# Pairing with an Exposed Strand: A Minibinder for an Alpha/Beta Hydrolase

An exposed protein strand poses a two-sided problem. Its backbone has hydrogen-bonding groups that want a partner, while the side chains around it may be greasy, charged or both. A binder must satisfy the backbone and also match each neighbouring patch. Here the target is an alpha/beta hydrolase from Pseudomonadota, and the binder is a minibinder of 65 residues. Structures and outcomes alike are computed, not measured: each change in binding reflects how a structure prediction model rates that variant's interface.

Target sequence: MTIHTMEASQDAFCDLPGGVRLCYRIYGPVHGEPLLLIAGMTLQLTFWPPALIDALIQCGYRVIVFDNRDVGRSSRIPRPGPSVLRQFLRWPVKDGYDLEDMAQDTIGLLDSLQLKRAHVVGMSMGGMIGQVLAARYPQRVLSLTSIISTTGARKVGQPAMSSMLMLTAPPPRTREAAVEQYSRIMAHIGTQAYPADDAARRAYAAHAWDRGQQARDHESTTRQIGAIIKSGDRTDEIRRIQAPTLVVHGDRDLLVAPSGGIATAAAIPGADMVTVRGMGHDIPDGVVPLLTSLIDGHIRRRATRAAAEPVRTGRHIA

Starting design: MRVTLELHFENGKIINLSAEETAELMRKFPKEVTILNFNDFLHDVIDLYEELEGDPIVFVVTRKV

Predicted complex (target, then binder):
Amino acid sequence: MTIHTMEASQDAFCDLPGGVRLCYRIYGPVHGEPLLLIAGMTLQLTFWPPALIDALIQCGYRVIVFDNRDVGRSSRIPRPGPSVLRQFLRWPVKDGYDLEDMAQDTIGLLDSLQLKRAHVVGMSMGGMIGQVLAARYPQRVLSLTSIISTTGARKVGQPAMSSMLMLTAPPPRTREAAVEQYSRIMAHIGTQAYPADDAARRAYAAHAWDRGQQARDHESTTRQIGAIIKSGDRTDEIRRIQAPTLVVHGDRDLLVAPSGGIATAAAIPGADMVTVRGMGHDIPDGVVPLLTSLIDGHIRRRATRAAAEPVRTGRHIA
Amino acid sequence: MRVTLELHFENGKIINLSAEETAELMRKFPKEVTILNFNDFLHDVIDLYEELEGDPIVFVVTRKV
């Protein structure tokens, strides 16, 4: 009996046509259906809980994680991000990149791996990128799972005031300060109802600092904020998504209010939504069994339905 | 907003509410149910099943196609 487990993968690199280099890792069976994990703003590919990757591998998926542009060991974009005033006013930087550019990065990664299609699972900003990907590249997306994300509409998915105040702290200048800041932020916005693992949070932050945050590149963070601002309200765009879609949101999310997930599900045709009681703006180990079951079940239900019910031929059905 | 609800409780009980049943509960909510207050509505629905012992771990909201 062979048990598929997460094996420590080394960082690999691909060079995209536009000059961006992405760092990625692949786990699981070579012939498994490809499943792409897209992390949120500032988060490196090491953010994904090992338990989640292991569980998805045990379901038979070929799991792909990567550092988004401006993160970790992927390329930094040598342009200024929006000033604080522009961020407050939500004014885009005209020559900055947007979420479409980041979605094109994922297309380039899939192309370099010779993968025509993949299941897409994105959290937070990664959910926004996944939404753009599914809307603009429907032939490349087998299914979408959008976790703790939003549409960009101004009336939904906004941070609680307490979260905004905490995020205005100056960027850390040392490894130790970065670890402490991450721990404090995650204690506030993260999940309270499932066992919180502060040691794991601190280990991630320390490793992230060593791996790719040594220079304290605050401009990389502002460029990603700029991408979200530049893409703006995507509600009308995501109405065009054809991929089977699952929306997962925590009812205690203080960074992206639950209305963001509800709006995402409302906008995407045929989307199912699951609200996880007590979940905040993270993926704690305690949520992993549920989240794995939801993702795998979502994928399998769509495969069964697609095989049994062909595309409508124009006949009217109630 | 047209949805169904599925409440999964720790004791293994599952409560399923059809779109019609959910709509009736929405009409009884003190305000018009919108995207902005939907989470509050869900908590009120959960409270209706308080006597079933235990809170739901997960509630599922699906959109009828």

The target's strand runs through D272, M273, V274, T275 and V276. Beside it lie greasy helix residues, among them P258, I262, A263, L290 and L294. Charge comes from D251, D272 and R277.

The binder answers with a strand of its own. In the starting design, the backbones of I57, F59 and V61 hydrogen-bond with those of the target's R277, T275 and M273. Binder residues I35 and F38 cover I262, H43 hydrogen-bonds to D251, and D55 forms a salt bridge with R277. This is the first working design.

## Step 1: I57→T + F59→Q

Both substitutions fall where the binder's strand meets the target's. I57 pairs through its backbone with the target's R277. F59 pairs with T275 and also lays its ring against it.

Predicted affinity decreases sharply, and the working design is kept. The model no longer places the variant reliably, so there are no new contacts to read. A likely factor is the exchange of greasy side chains for polar ones, though the pair cannot be separated.

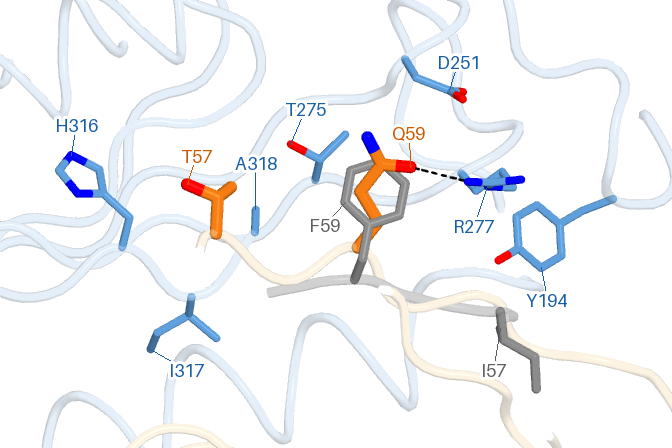
I57→T and F59→Q beside target residues T275 and R277, with old side chains in gray, new ones in orange and the target's residues in blue. Throughout, dashed lines are the polar contacts of just the one model drawn; the text follows the consensus of the predictions, so the two can differ.

## Step 2: L42→I + R63→Q

L42, on the binder's second helix, only grazes the target's T275. R63, near the end of the binder's last strand, reaches the backbone of A265 and A266 with a side-chain hydrogen bond and rests against A266.

This variant is expected to be a much weaker binder, so neither substitution is carried forward. Again the predicted complex is too uncertain to yield contacts. Glutamine is shorter than arginine and uncharged, which may cost the reach to A265 and A266, but L42→I could also contribute.

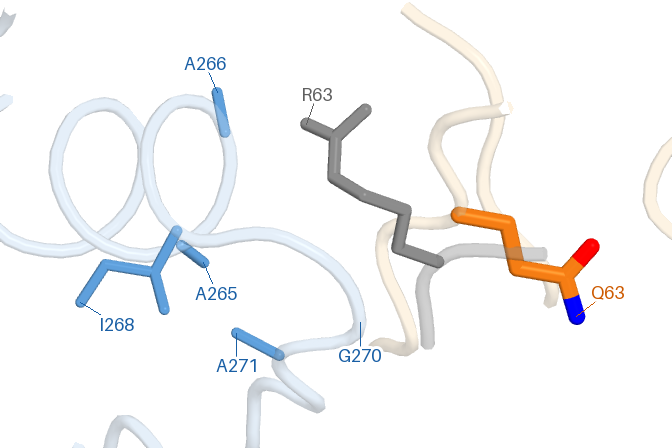
R63→Q, laid onto the earlier design's pose, near target residues A265 and A266.

## Step 3: F38→Q + L42→Q

These two positions share the binder's second helix. F38 covers the target's I262, while L42 has its slight contact with T275. Both become glutamine.

The double substitution is predicted to diminish binding severely, and the working design stands. No dependable arrangement emerges for the variant. Polar glutamine is a poor match for greasy I262, a plausible part of the loss, although the share owed to each position is unknown.

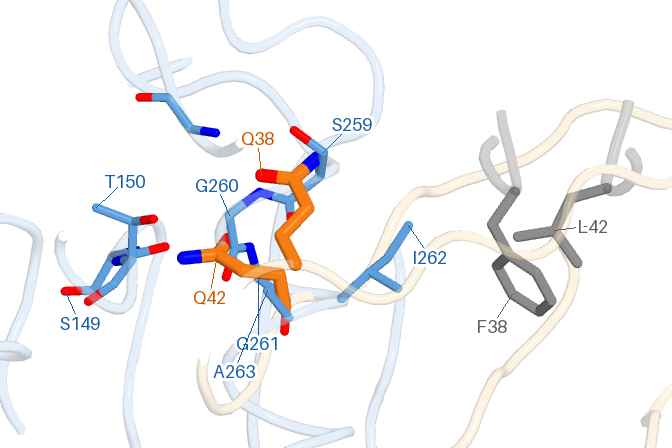
F38→Q and L42→Q, laid onto the earlier design's pose, near target residues I262 and A263.

## Step 4: I57→V + T62→Y

I57 still pairs with the target's R277 through its backbone. T62, in the binder's last strand, has only a faint contact with D272.

Predicted affinity increases by a large margin, and both substitutions enter the working design. The binder settles into a shifted pose. Y62 now pairs by backbone with the target's M273 and lies against it, while V57 merely brushes R277. Elsewhere, H43 gains contact with D251, I46 covers part of R277, and E50 forms a salt bridge with R277. F59 gives up its pairing and contact with T275, and V60 its contact with V274.

The added contacts around R277, including a pairing of opposite charges, may explain the gain. Neither substitution can claim it alone.

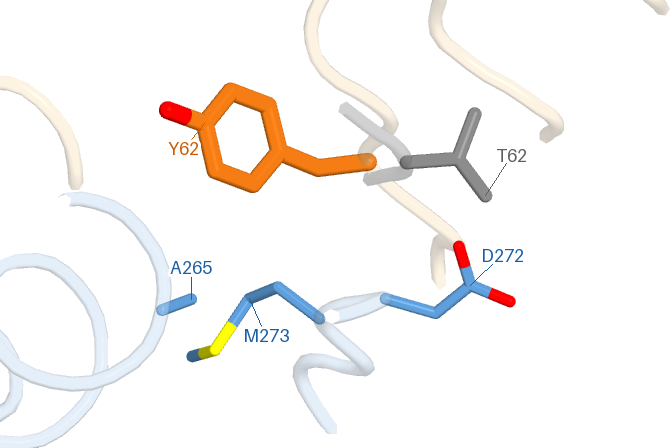
T62→Y near target residues D272 and M273.

## Step 5: F38→W + R63→N

In the new pose, F38 still covers the target's I262. R63 now forms a salt bridge with D272 and packs against it.

Predicted affinity is about unchanged, so the working design remains as it was. W38 keeps the contact with I262, as a large aromatic side chain reasonably might. N63 hardly reaches D272, yet losing the salt bridge brings no clear penalty in this pair.

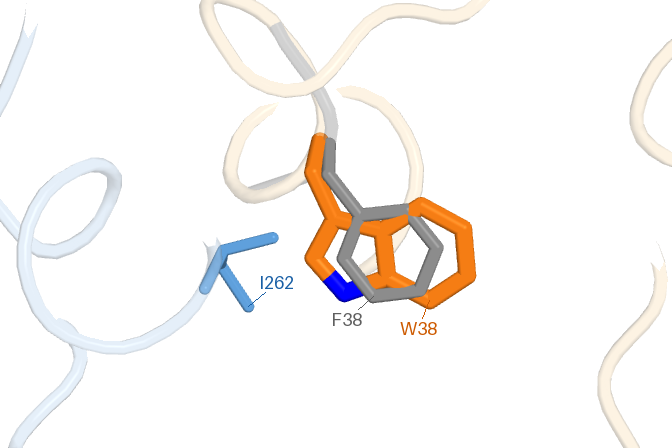
F38→W against target residue I262.

## Step 6: I35→V + R63→E

I35, in a binder loop, nestles against the target's I262 and A263. R63 holds its salt bridge with D272.

The result is expected to be a far weaker binder, and both substitutions are dropped. The pose moves, V35 and E63 lose stable contact with the target, and N39 loses its hold on D251. Placing a negative glutamate where arginine faced negative D272 invites repulsion, a likely contributor. Trimming I35 may matter too.

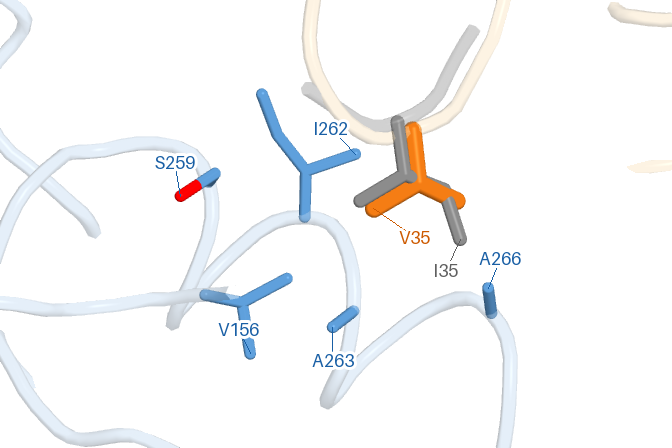
I35→V near target residues I262 and A263.

## Step 7: I46→Y + D47→W

I46 lies on the binder's second helix, against the target's R277. Its neighbour D47 makes only marginal contact with the same arginine.

The pair leaves predicted affinity roughly level and is not adopted. Y46 still covers R277, W47 finds no lasting partner, and the backbone of V57 gains a hydrogen bond to R277. Contacts from L36 to K155, H43 to D251 and K64 to the backbone of A265 disappear. Why these changes leave the prediction level is not clear from the contacts.

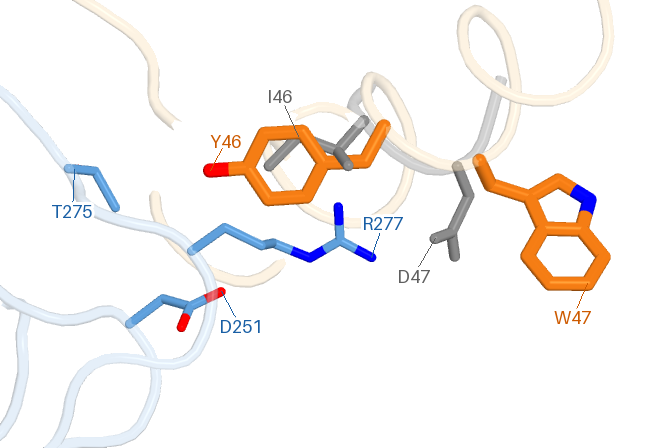
I46→Y and D47→W near target residue R277.

## Step 8: I46→Q + V60→M

I46 is again the residue against the target's R277. V60, in the binder's last strand, pairs by backbone with T275.

Little changes in predicted binding, and the working design is retained. Q46 keeps its contact with R277, and M60 keeps the pairing with T275. L36 and L42 lose their contacts with K155 and T275. The preserved backbone pairing fits the level result, since that bond does not depend on the side chain at position 60.

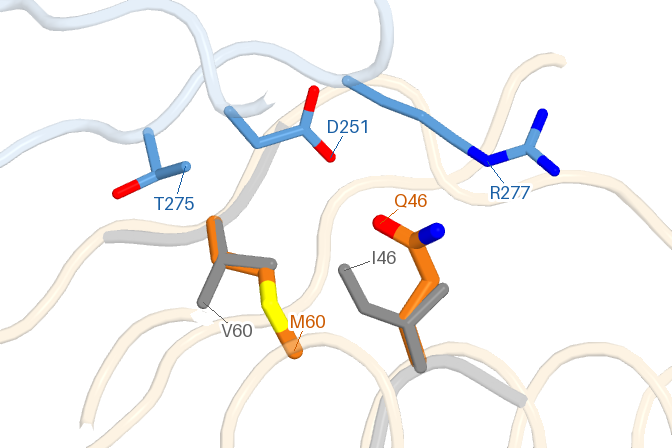
I46→Q and V60→M near target residues T275 and R277.

## Step 9: L48→E + Y62→T

L48 sits on the binder's second helix without a stable contact to the target. Y62 pairs by backbone with M273 and packs against it. Threonine is the residue the starting design had there.

This combination is predicted to boost binding, and both substitutions join the working design. E48 still touches nothing on the target, while T62 keeps both the pairing and the packing with M273. The contacts therefore do not explain the gain, and it cannot be assigned to either position.

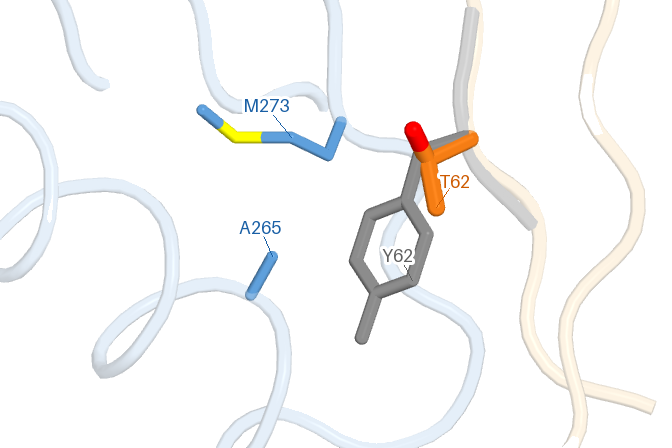
Y62→T near target residue M273.

## Step 10: V57→I + R63→N

V57 lightly touches the target's R277, and R63 forms the salt bridge with D272.

The model sees no meaningful difference in predicted affinity, so neither substitution is kept. I57 touches R277 as lightly as valine did, and N63 has only a trace of contact with D272. Valine and isoleucine are similar greasy side chains, which fits the small effect. As in the earlier pairing with F38→W, asparagine at position 63 appears tolerable.

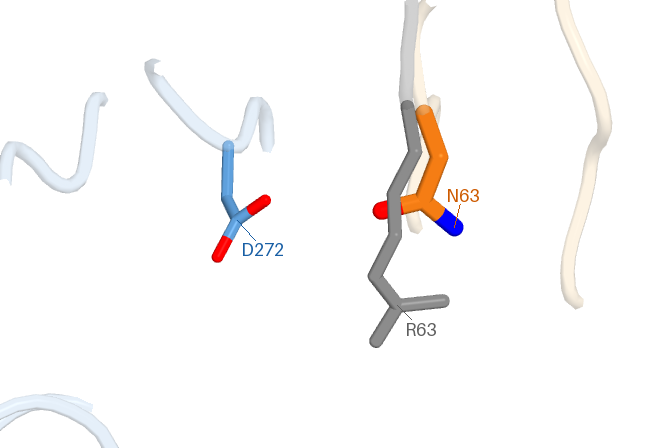
R63→N near target residue D272.

## Step 11: I46→V + F59→E

I46 rests against the target's R277. F59, in its present pose, lies against V274 and L290.

Predicted affinity decreases, and the working design is left alone. V46 and E59 both retain the contacts of the residues they replace, so lost contact is not the explanation. The likelier problem is chemical: E59 sets a charge against two greasy residues. The accompanying I46→V still leaves some doubt.

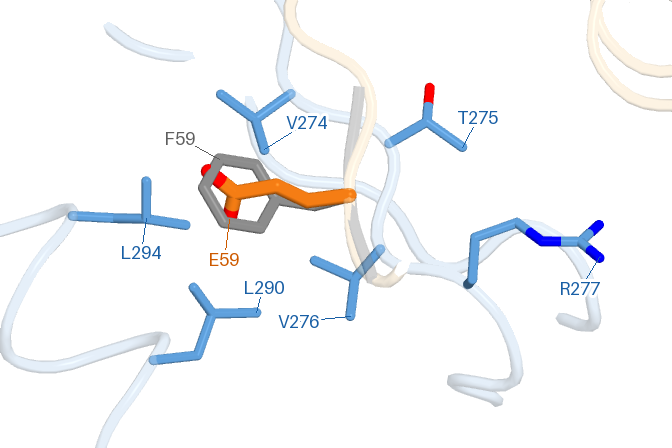
F59→E near target residues V274 and L290.

## Step 12: V57→I + F59→Y

The same two strand neighbours are varied again: V57, with its light touch on the target's R277, and F59, against V274 and L290.

Predicted affinity stays about where it was, and the working design goes forward unaltered. Y59 keeps the contacts of phenylalanine and adds V276 and L294. Tyrosine retains an aromatic ring, which probably lets it serve here, but the wider contact brings no clear gain.

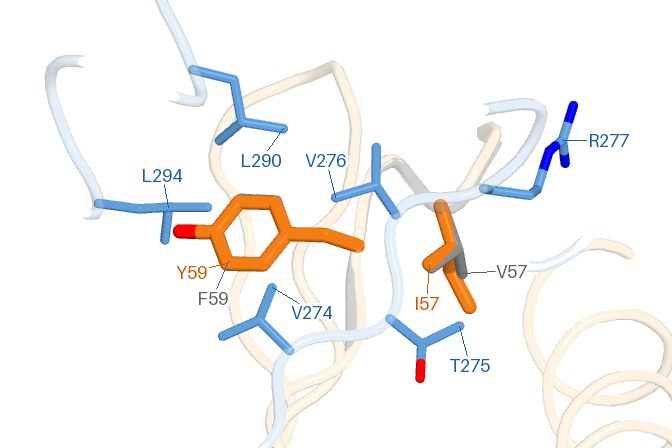
F59→Y and V57→I near target residues V274, V276, L290 and L294.

## Step 13: N39→Y + V61→A

N39, on the binder's second helix, hydrogen-bonds to the backbone of the target's D251 and packs against D251 and P258. V61, in the last strand, packs on V274.

The variant is expected to be a weaker binder, and the working design is preserved. Y39 leaves D251 but gains I262 and T275, including a hydrogen bond to T275. A61 barely meets M273 and V274. Alanine's smaller side chain offers less greasy surface, one possible reason, though the lost hydrogen bond to D251 could matter as well.

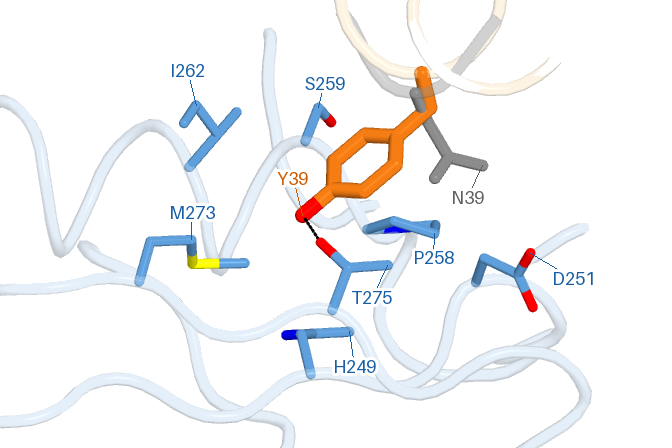
N39→Y near target residues D251, P258, I262 and T275.

## Step 14: F38→Y + R63→Y

F38 covers the target's I262, and R63 has its salt bridge with D272.

Predicted binding is essentially level, so the pair is set aside. Y38 maintains the contact with I262. Y63 packs on D272 and reaches G314 and R315, without the salt bridge. The aromatic ring kept at position 38 and the new contacts at 63 may together offset that loss.

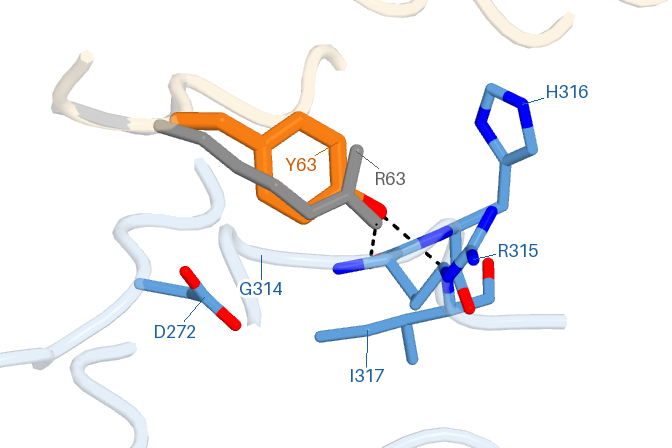
R63→Y near target residues D272, G314 and R315.

## Step 15: I46→N + E50→A

Both residues lie on the binder's second helix and face the target's R277: I46 packs on it, and E50 forms a salt bridge with it.

Predicted affinity again shows no clear change, and neither substitution is adopted. N46 scarcely touches R277, and A50 does not touch the target at all. The salt bridge is evidently not decisive in the model, perhaps because it is only a small part of a broad interface.

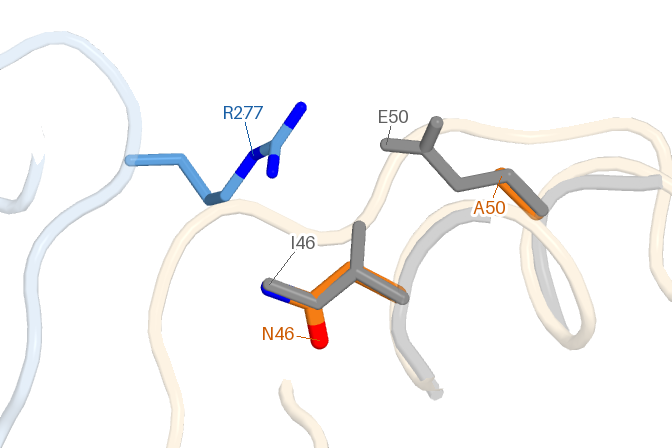
I46→N and E50→A near target residue R277.

## The Design That Results

The best design is the one reached with L48→E + Y62→T. Because position 62 has returned to threonine, it differs from the starting design only by L48→E and I57→V. It is expected to be a far stronger binder than the start.

Final design: MRVTLELHFENGKIINLSAEETAELMRKFPKEVTILNFNDFLHDVIDEYEELEGDPVVFVVTRKV

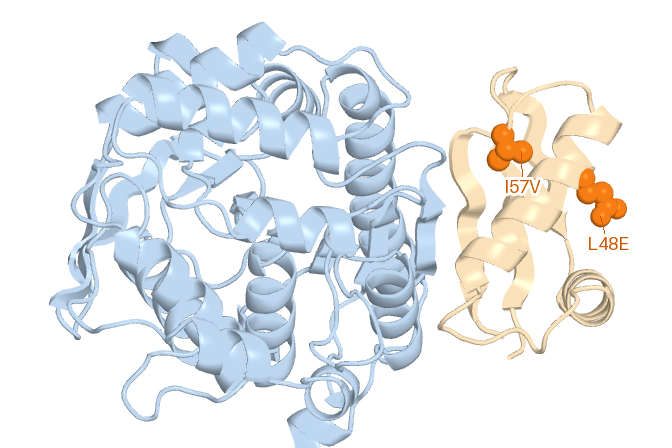
The whole final complex, with the target in pale blue, the binder in pale orange and the side chains that differ from the start as orange spheres.

## What This Target Wants from a Binder

The predictions favor a binder strand that pairs with the target's own. In the final design, the backbones of V58, V60 and T62 pair with R277, T275 and M273. Side chains at 60 and 62 look flexible as long as that pairing holds: methionine was tolerated at 60, and both threonine and tyrosine pair at 62.

Around the strand, the predictions favor aromatic side chains at binder positions 38 and 59. Tryptophan and tyrosine held level at 38, as did tyrosine at 59. Polar or charged replacements at these positions accompanied losses, always alongside a second substitution. I35 and V61 also supply greasy contact, and trimming them coincided with losses that remain unassigned. N39 and H43 both engage D251; H43 was never varied, and the cost of changing N39 is unresolved.

Near D272, arginine at 63 is a sensible match, yet asparagine and tyrosine were tolerated in the later pose. Glutamate is the choice to avoid, by both charge and outcome. Near R277, position 46 accepts varied side chains, and the salt bridge from E50 seems dispensable. At 57, valine and isoleucine look interchangeable in the later pose. The benefit that arrived with L48→E has no explanation in the contacts, a reminder that a list of contacts is only part of what the model weighs.